Edits to a minibinder against a Mor transcription activator domain-containing protein

The target was a Mor transcription activator domain-containing protein from Lactobacillaceae.

Target sequence: MDKEEIDIEALHSFYKELQNLIGLESMLKVHDHYKGSQLVIPSHLYDRKIAATKIIEQYNGRNSRELARKYGYSQKWVSDNLRKAREKGTPVADCKK

Starting binder: GPLKPGEKVVTVTADAKMNIDMNGAADANVDKAAAKDTVRNIIRERAQDPDTEDEHYTFTFIFDKDGNPISARVIIRDEDGDVEEEMVILHLPQ

Modelled complex:
Amino acid sequence: MDKEEIDIEALHSFYKELQNLIGLESMLKVHDHYKGSQLVIPSHLYDRKIAATKIIEQYNGRNSRELARKYGYSQKWVSDNLRKAREKGTPVADCKK
Amino acid sequence: GPLKPGEKVVTVTADAKMNIDMNGAADANVDKAAAKDTVRNIIRERAQDPDTEDEHYTFTFIFDKDGNPISARVIIRDEDGDVEEEMVILHLPQ
């Protein structure tokens, strides 16, 4: 809590590795806010439901591969979501291939 | 990353109905209650989406030498076995 001087070599290995990645000040905020707690870190940067909504909105008939790459999901997942949206009556551009 | 001396790896599986299989922990001196709480919390939060009712969960827990949970990797699969989500759960040290 008192952060006047931090002994980097004495840091717990988790916090030492974290400060190497995001910097000392940012690491100390993580320690202060989350020490002793549980953090859930999803592998996908984007929320699954929000990404699906954005993909349906941005699909133009030929950009499913680009959307998969942009949001970090598989082409199969993108195609499945477009199909499910059509089945539910959501307006989705027709495939142009 | 590689395990440190004394760390233990335990695999726990579950379904969306909270049927939790702790057989991978049967002979381990680890905090099984903490692991079960983690599993239940993850499933409960995900169950807010009704499309998840047929999902299956694989938790790979890492425990320290004293049996406290350090982390878990979770793979969530649909009925067909396709991966729907993957997460890392960190128990931050004091």

All structures and binding changes described here were computed by a predictive model rather than measured.

The E84Y + P93D mutant was predicted to bind the target more loosely than the starting design. Binder Y84 packed against target R48, which the glutamate had only grazed. In the binder's tail, P93 had rested on target H12, F14 and Y15, whereas D93 lay against G36 instead. A carboxylate is a poor substitute for proline beside aromatic rings, although either edit could have been responsible.

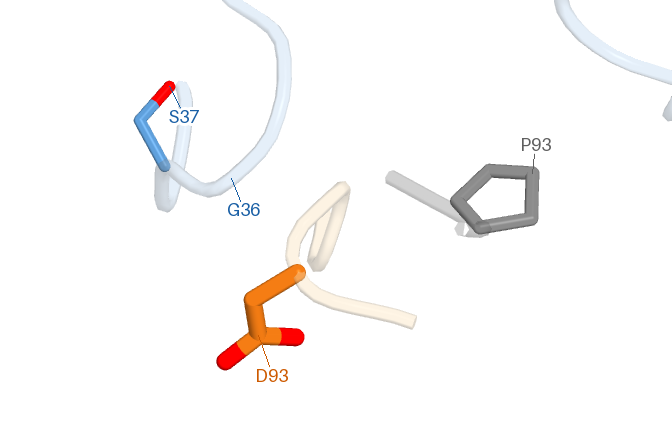
P93D near target G36 and S37, with the old binder laid onto the new pose, the old side chain gray, the new one orange and target residues blue. Dashes in these pictures mark polar contacts in a single prediction; the text follows the consensus of the predictions, so the two can differ.

The starting design was next changed by D49Q + H91L, and predicted binding was impaired. Neutralizing binder loop residue D49 removed its salt bridge and packing with target K49. Binder L91 lay against target Q38 just as the histidine had, making the lost charge pair the more evident explanation.

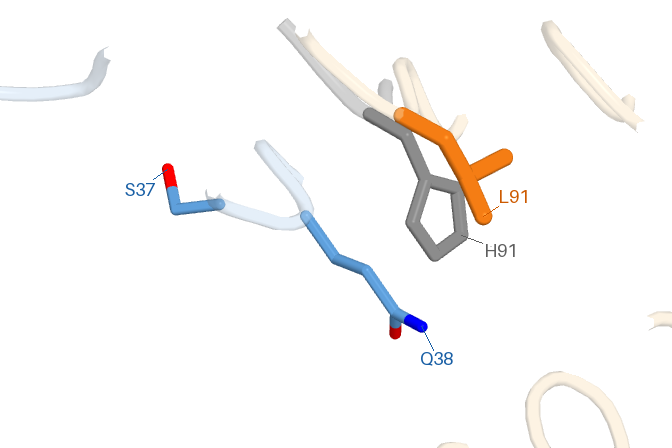
H91L with target S37 and Q38.

Carrying M87A, the binder was expected to bind much like the parent, still the starting design. M87, on the binder strand that pairs with the target's strand, had packed on target V40, which alanine only skimmed. That contact apparently contributed little.

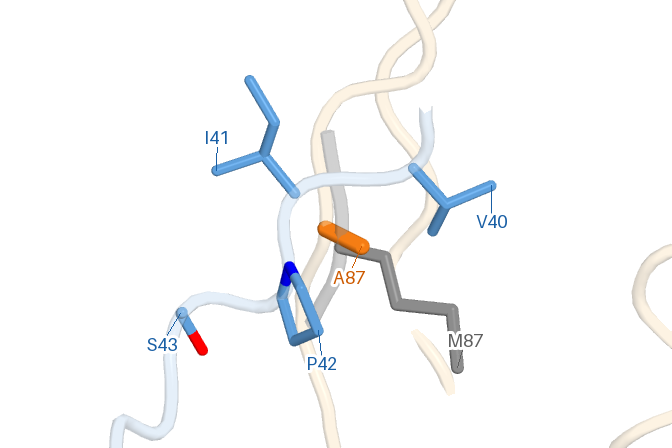
M87A with target V40, I41, P42 and S43.

Predicted affinity improved with L90F + H91F, and this mutant became the parent. Binder F90 kept the leucine's packing on target F14 and I41 and its backbone pairing with L39, while binder F91 stayed against target Q38. Elsewhere, binder D78 and D80 gained salt bridges to target K76. The phenyl rings may have covered the same surfaces more fully, but their contributions were not separated.

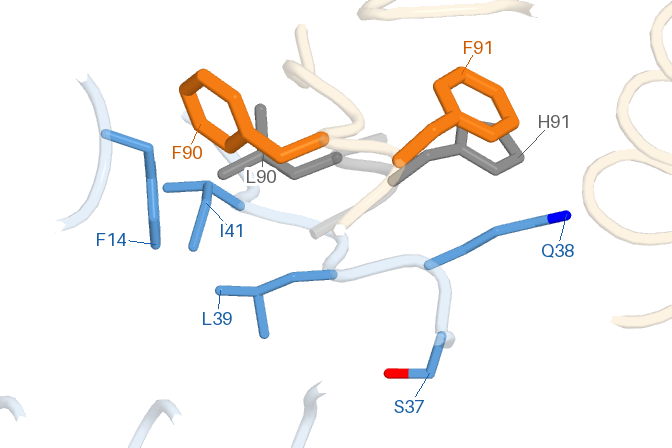
L90F + H91F with target F14, S37, Q38, L39 and I41.

The modelled outcome of D80K + P93S was a loss of engagement. Reversing the charge at binder loop position 80 broke the salt bridge to target K76, and the neighboring bridge from binder D82 also disappeared. Binder S93 touched target G36 but lacked the proline's backbone hydrogen bond to it and its packing on H12. Charge repulsion and a looser tail were both plausible causes.

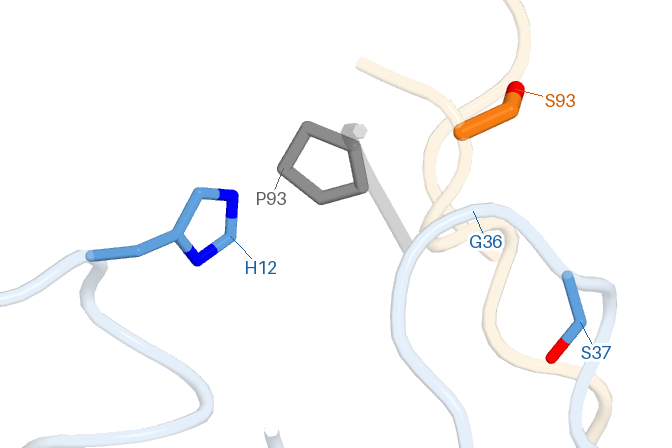
P93S with target H12, G36 and S37.

With R46E, the binder was predicted to hold the target more tightly, and the edit was carried forward. R46, in the binder's first helix, had sat close to the like-charged target R48, and glutamate formed a salt bridge there instead. Turning repulsion into attraction probably explained the gain. Binder I42 also came to pack on target V40, and binder D51 paired with target K88.

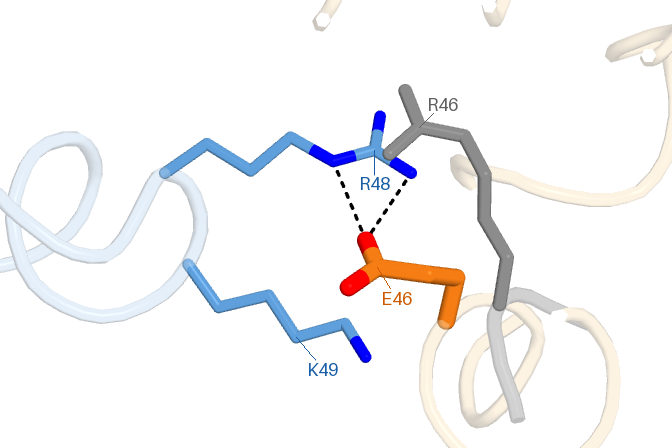
R46E with target R48 and K49.

When the new parent was changed by Q48F + E55D + P93F, a large impairment of binding was predicted. Binder position 48 made little contact before and no steady contact afterward. Shortening binder loop residue E55 to aspartate cost a salt bridge to target R48, and binder F93 lay on target G36 and S37 without the proline's backbone hydrogen bond. The bridges from binder D78 and D80 to target K76 were lost too, leaving several possible causes.

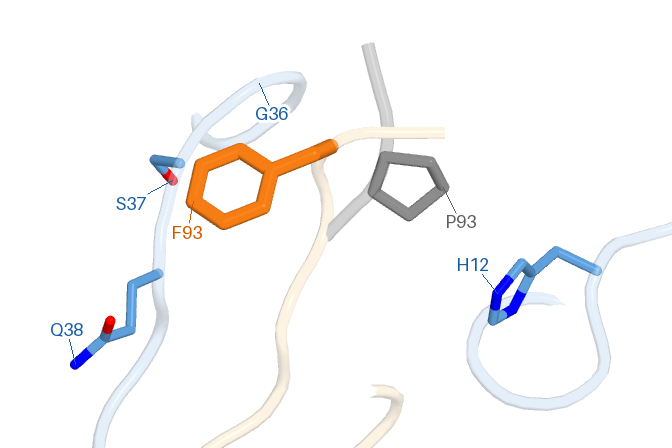
P93F with target H12, G36, S37 and Q38.

Carrying E46K, the binder was expected to bind worse than the parent. The lysine gave up the salt bridge to target R48 and found no stable partner, and binder I42 no longer packed on target V40. This single edit supported a preference for an acid at binder position 46 in this parent.

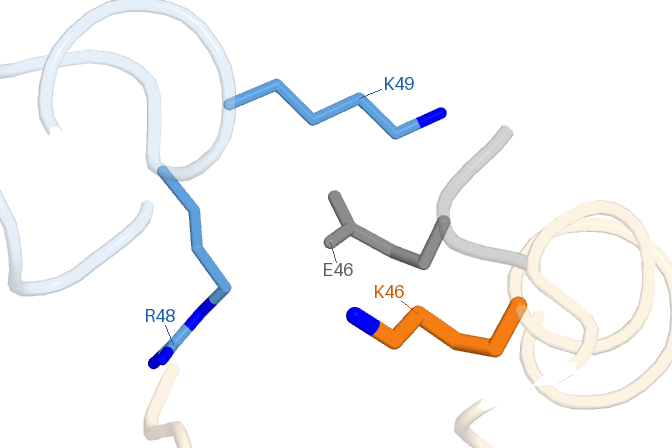
E46K with target R48 and K49.

Computed affinity was severely compromised by M87Q + F90A. Binder Q87 retained the methionine's packing on target V40 and P42. Binder A90 kept the backbone pairing with target L39 but no longer reached F14 or I41. Since position 87 had earlier tolerated alanine, uncovering this hydrophobic patch was the likelier cause.

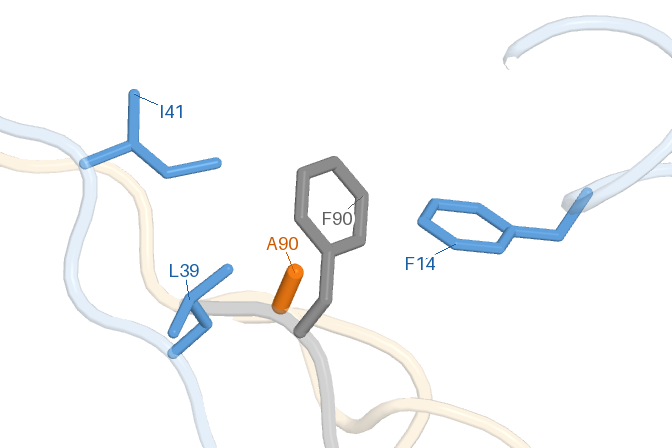
F90A with target F14, L39 and I41.

The predicted outcome of E84M + Q94S was essentially no change in engagement, and the parent was retained. Binder E84 had formed a salt bridge with target R48 and a hydrogen bond with W77. Methionine instead packed on W77, perhaps a roughly even trade. The binder's terminal residue 94 only brushed target K35 and G36 in either form.

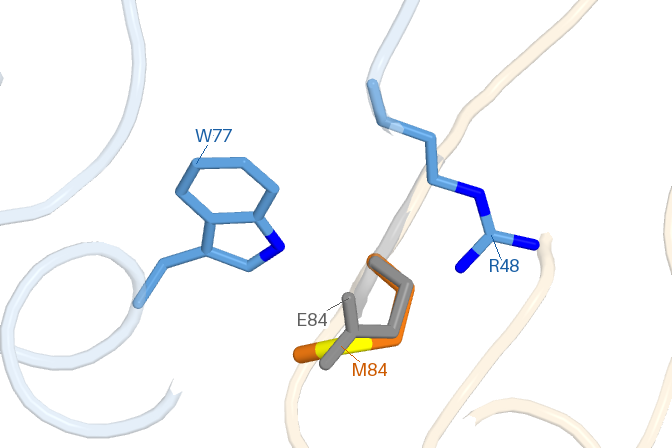
E84M with target R48 and W77.

The E46W + M87I + P93W mutant was modelled as binding far more loosely. Binder W46 packed against target R48 but could not offer it a countercharge. Binder I87 kept target P42 and lost V40, while binder W93 lay on target G36 and S37 without the backbone hydrogen bond. The two added indole rings evidently did not offset the combined losses.

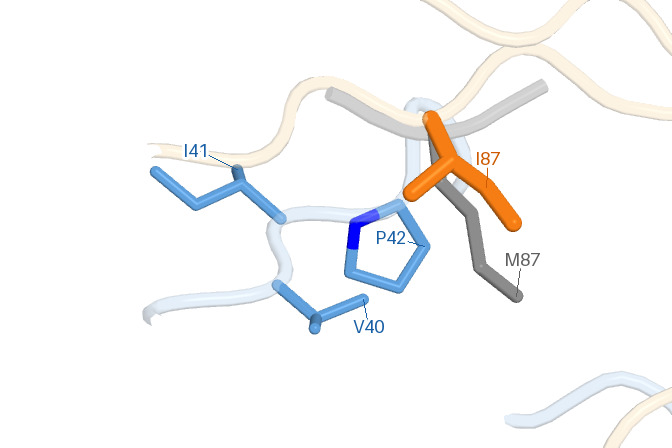
M87I with target V40, I41 and P42.

The parent was changed by K4P + E46R + F90I, and a large drop in predicted binding followed. Binder position 4 had no steady contact either way. Binder R46 again placed a positive charge beside target R48, and binder I90 touched target F14 but not I41. Both the lost salt bridge and the incomplete packing by the β-branched isoleucine may have contributed.

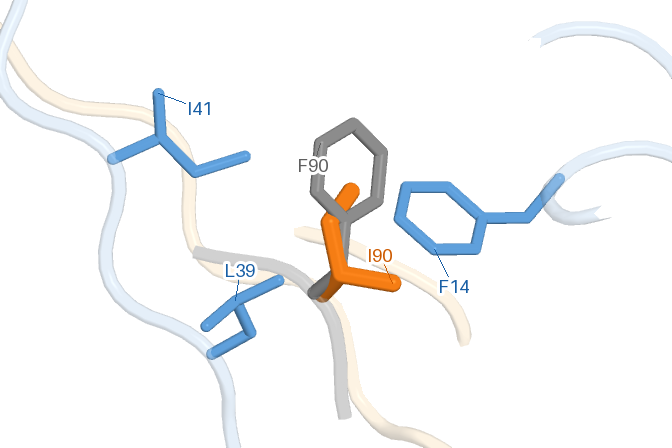
F90I with target F14, L39 and I41.

Carrying D51E, the binder was predicted to bind about as well as the parent, which was kept. The longer acid in this binder loop preserved the salt bridge to target K88. The bridges from binder D78 and D80 to target K76 vanished, suggesting that they were not essential.

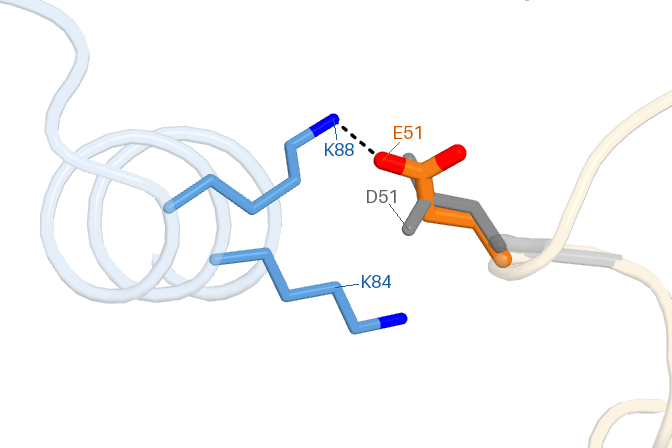
D51E with target K84 and K88.

Predicted affinity was compromised by L92I + Q94Y. Binder L92 had packed on target F14 and Y34 while pairing with the backbone of G36 and S37. Isoleucine kept these contacts and added Y15, K35 and L39, and binder Y94 packed on target K35 and G36. Binder P93 shifted from its hydrogen bond with target G36 toward H12, F14 and Y15. The contacts, more extensive overall, did not explain the decline.

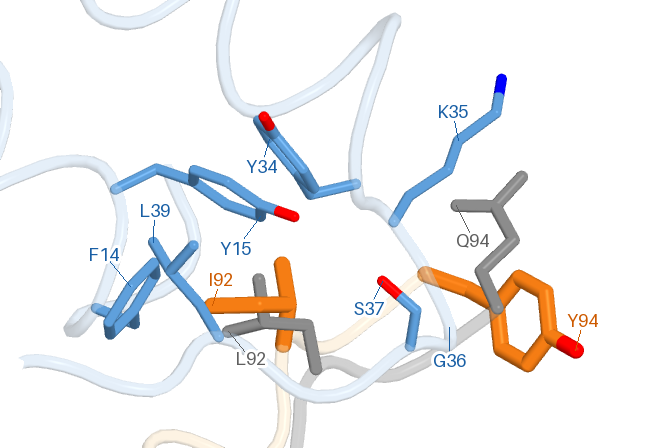
L92I + Q94Y with target F14, Y15, Y34, K35, G36, S37 and L39.

For A47E + E84F + M87V, the computed outcome was weaker engagement. Binder position 47 stayed away from the target, and binder V87 lost target V40. Binder F84 packed on target R48 and W77 in place of the glutamate's salt bridge and hydrogen bond. As methionine had been tolerated there, ring bulk seemed a likelier problem than lost charge, though it was not tested alone.

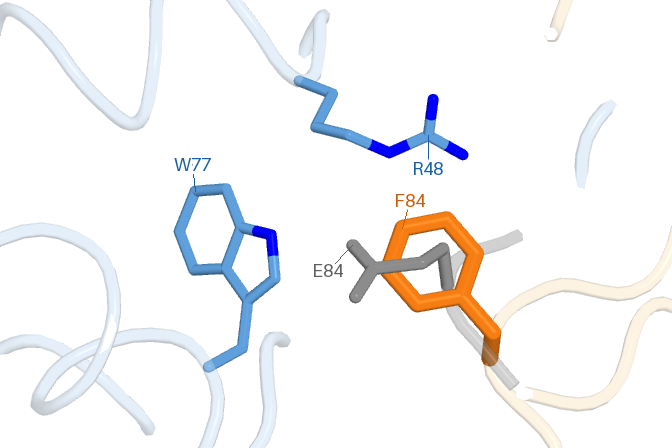
E84F with target R48 and W77.

With E46W + F90Y + P93Y, the binder was expected to bind much more loosely. Binder W46 lost the salt bridge to target R48 and made no lasting contact, and binder Y93 lost the backbone hydrogen bond to target G36. Binder Y90 reproduced the phenylalanine's contacts, so any cost of its hydroxyl remained uncertain.

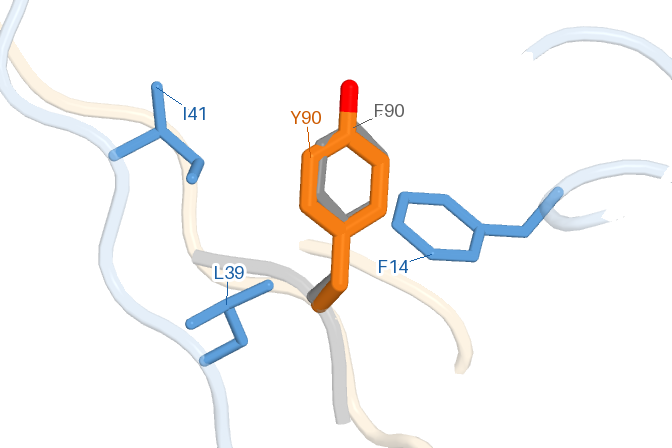
F90Y with target F14, L39 and I41.

The parent was changed by L92F + Q94S, and modelled binding was impaired. Binder F92 kept the backbone pairing and packed on target Y15, Y34 and L39, but neither it nor binder F90 now packed on target F14. Binder S94 remained peripheral and had appeared in a neutral mutant, which pointed to a poor fit of the larger ring at position 92.

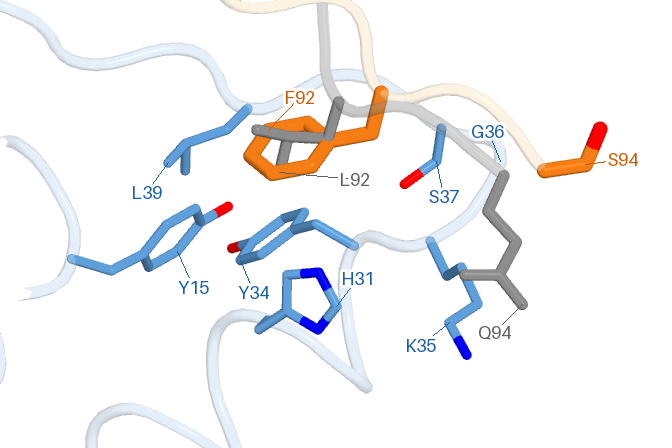
L92F + Q94S with target Y15, H31, Y34, K35, G36, S37 and L39.

Carrying E46R + E85S + E86W, the binder was predicted to bind better than the parent, and all three edits were kept. On the pairing strand, binder S85 retained a hydrogen bond to target S43 but gave up the glutamate's contacts with H44. Binder W86 preserved the backbone bonds to S43 and added packing against it. Binder R46 again faced target R48, which now gained a salt bridge from binder D49. Given the earlier results at position 46, the gain probably came from the strand edits, which were not tested separately.

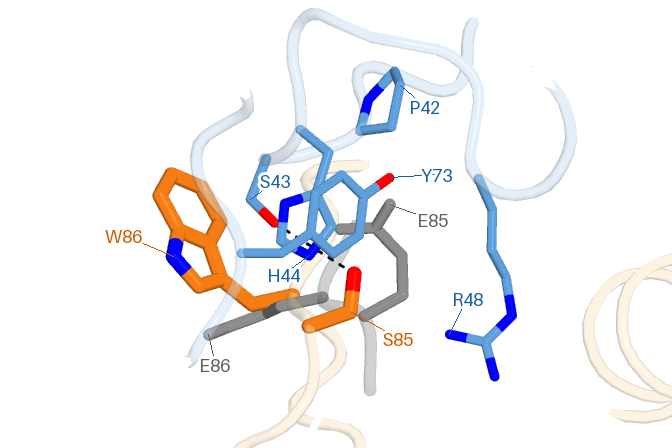
E85S + E86W with target P42, S43, H44, R48 and Y73.

This mutant was the best design overall, with a confidently modelled interface and predicted binding far better than at the start. Position 46 had returned to arginine, so the net edits were E85S + E86W + L90F + H91F.

Final binder: GPLKPGEKVVTVTADAKMNIDMNGAADANVDKAAAKDTVRNIIRERAQDPDTEDEHYTFTFIFDKDGNPISARVIIRDEDGDVESWMVIFFLPQ

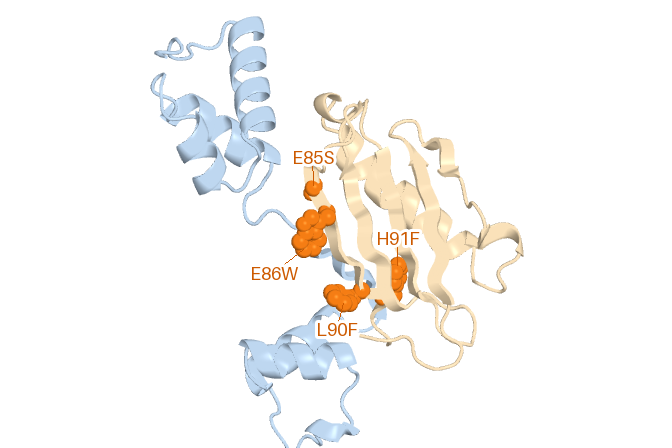
The whole final complex, with the target pale blue, the binder pale orange and side chains that differ from the start shown as orange spheres.

Overall, the predictions favored a binder strand that paired its backbone with target G36 to S43 through binder positions 86, 88, 90 and 92. Along it, they favored phenylalanine at 90 to cover target F14 and I41, phenylalanine at 91 against Q38, leucine at 92 against F14 and Y34, and serine and tryptophan at 85 and 86 beside S43. These preferences all rested on combined edits. Position 87 tolerated alanine, and 94 appeared to tolerate serine.

Around the strand, the predictions favored acidic binder residues facing the target's basic ones: D49 near R48 and K49, an acid at 51 near K84 or K88, and loop aspartates near K76, although individual bridges were dispensable. Glutamate at 46 helped as a single edit, but the best design did without it. The changes to avoid, as far as mostly combined mutants could show, were alanine or isoleucine at 90, isoleucine or phenylalanine at 92, an aromatic ring at 84, lysine at 46 or 80, and replacement of P93, which accompanied weaker predicted binding every time.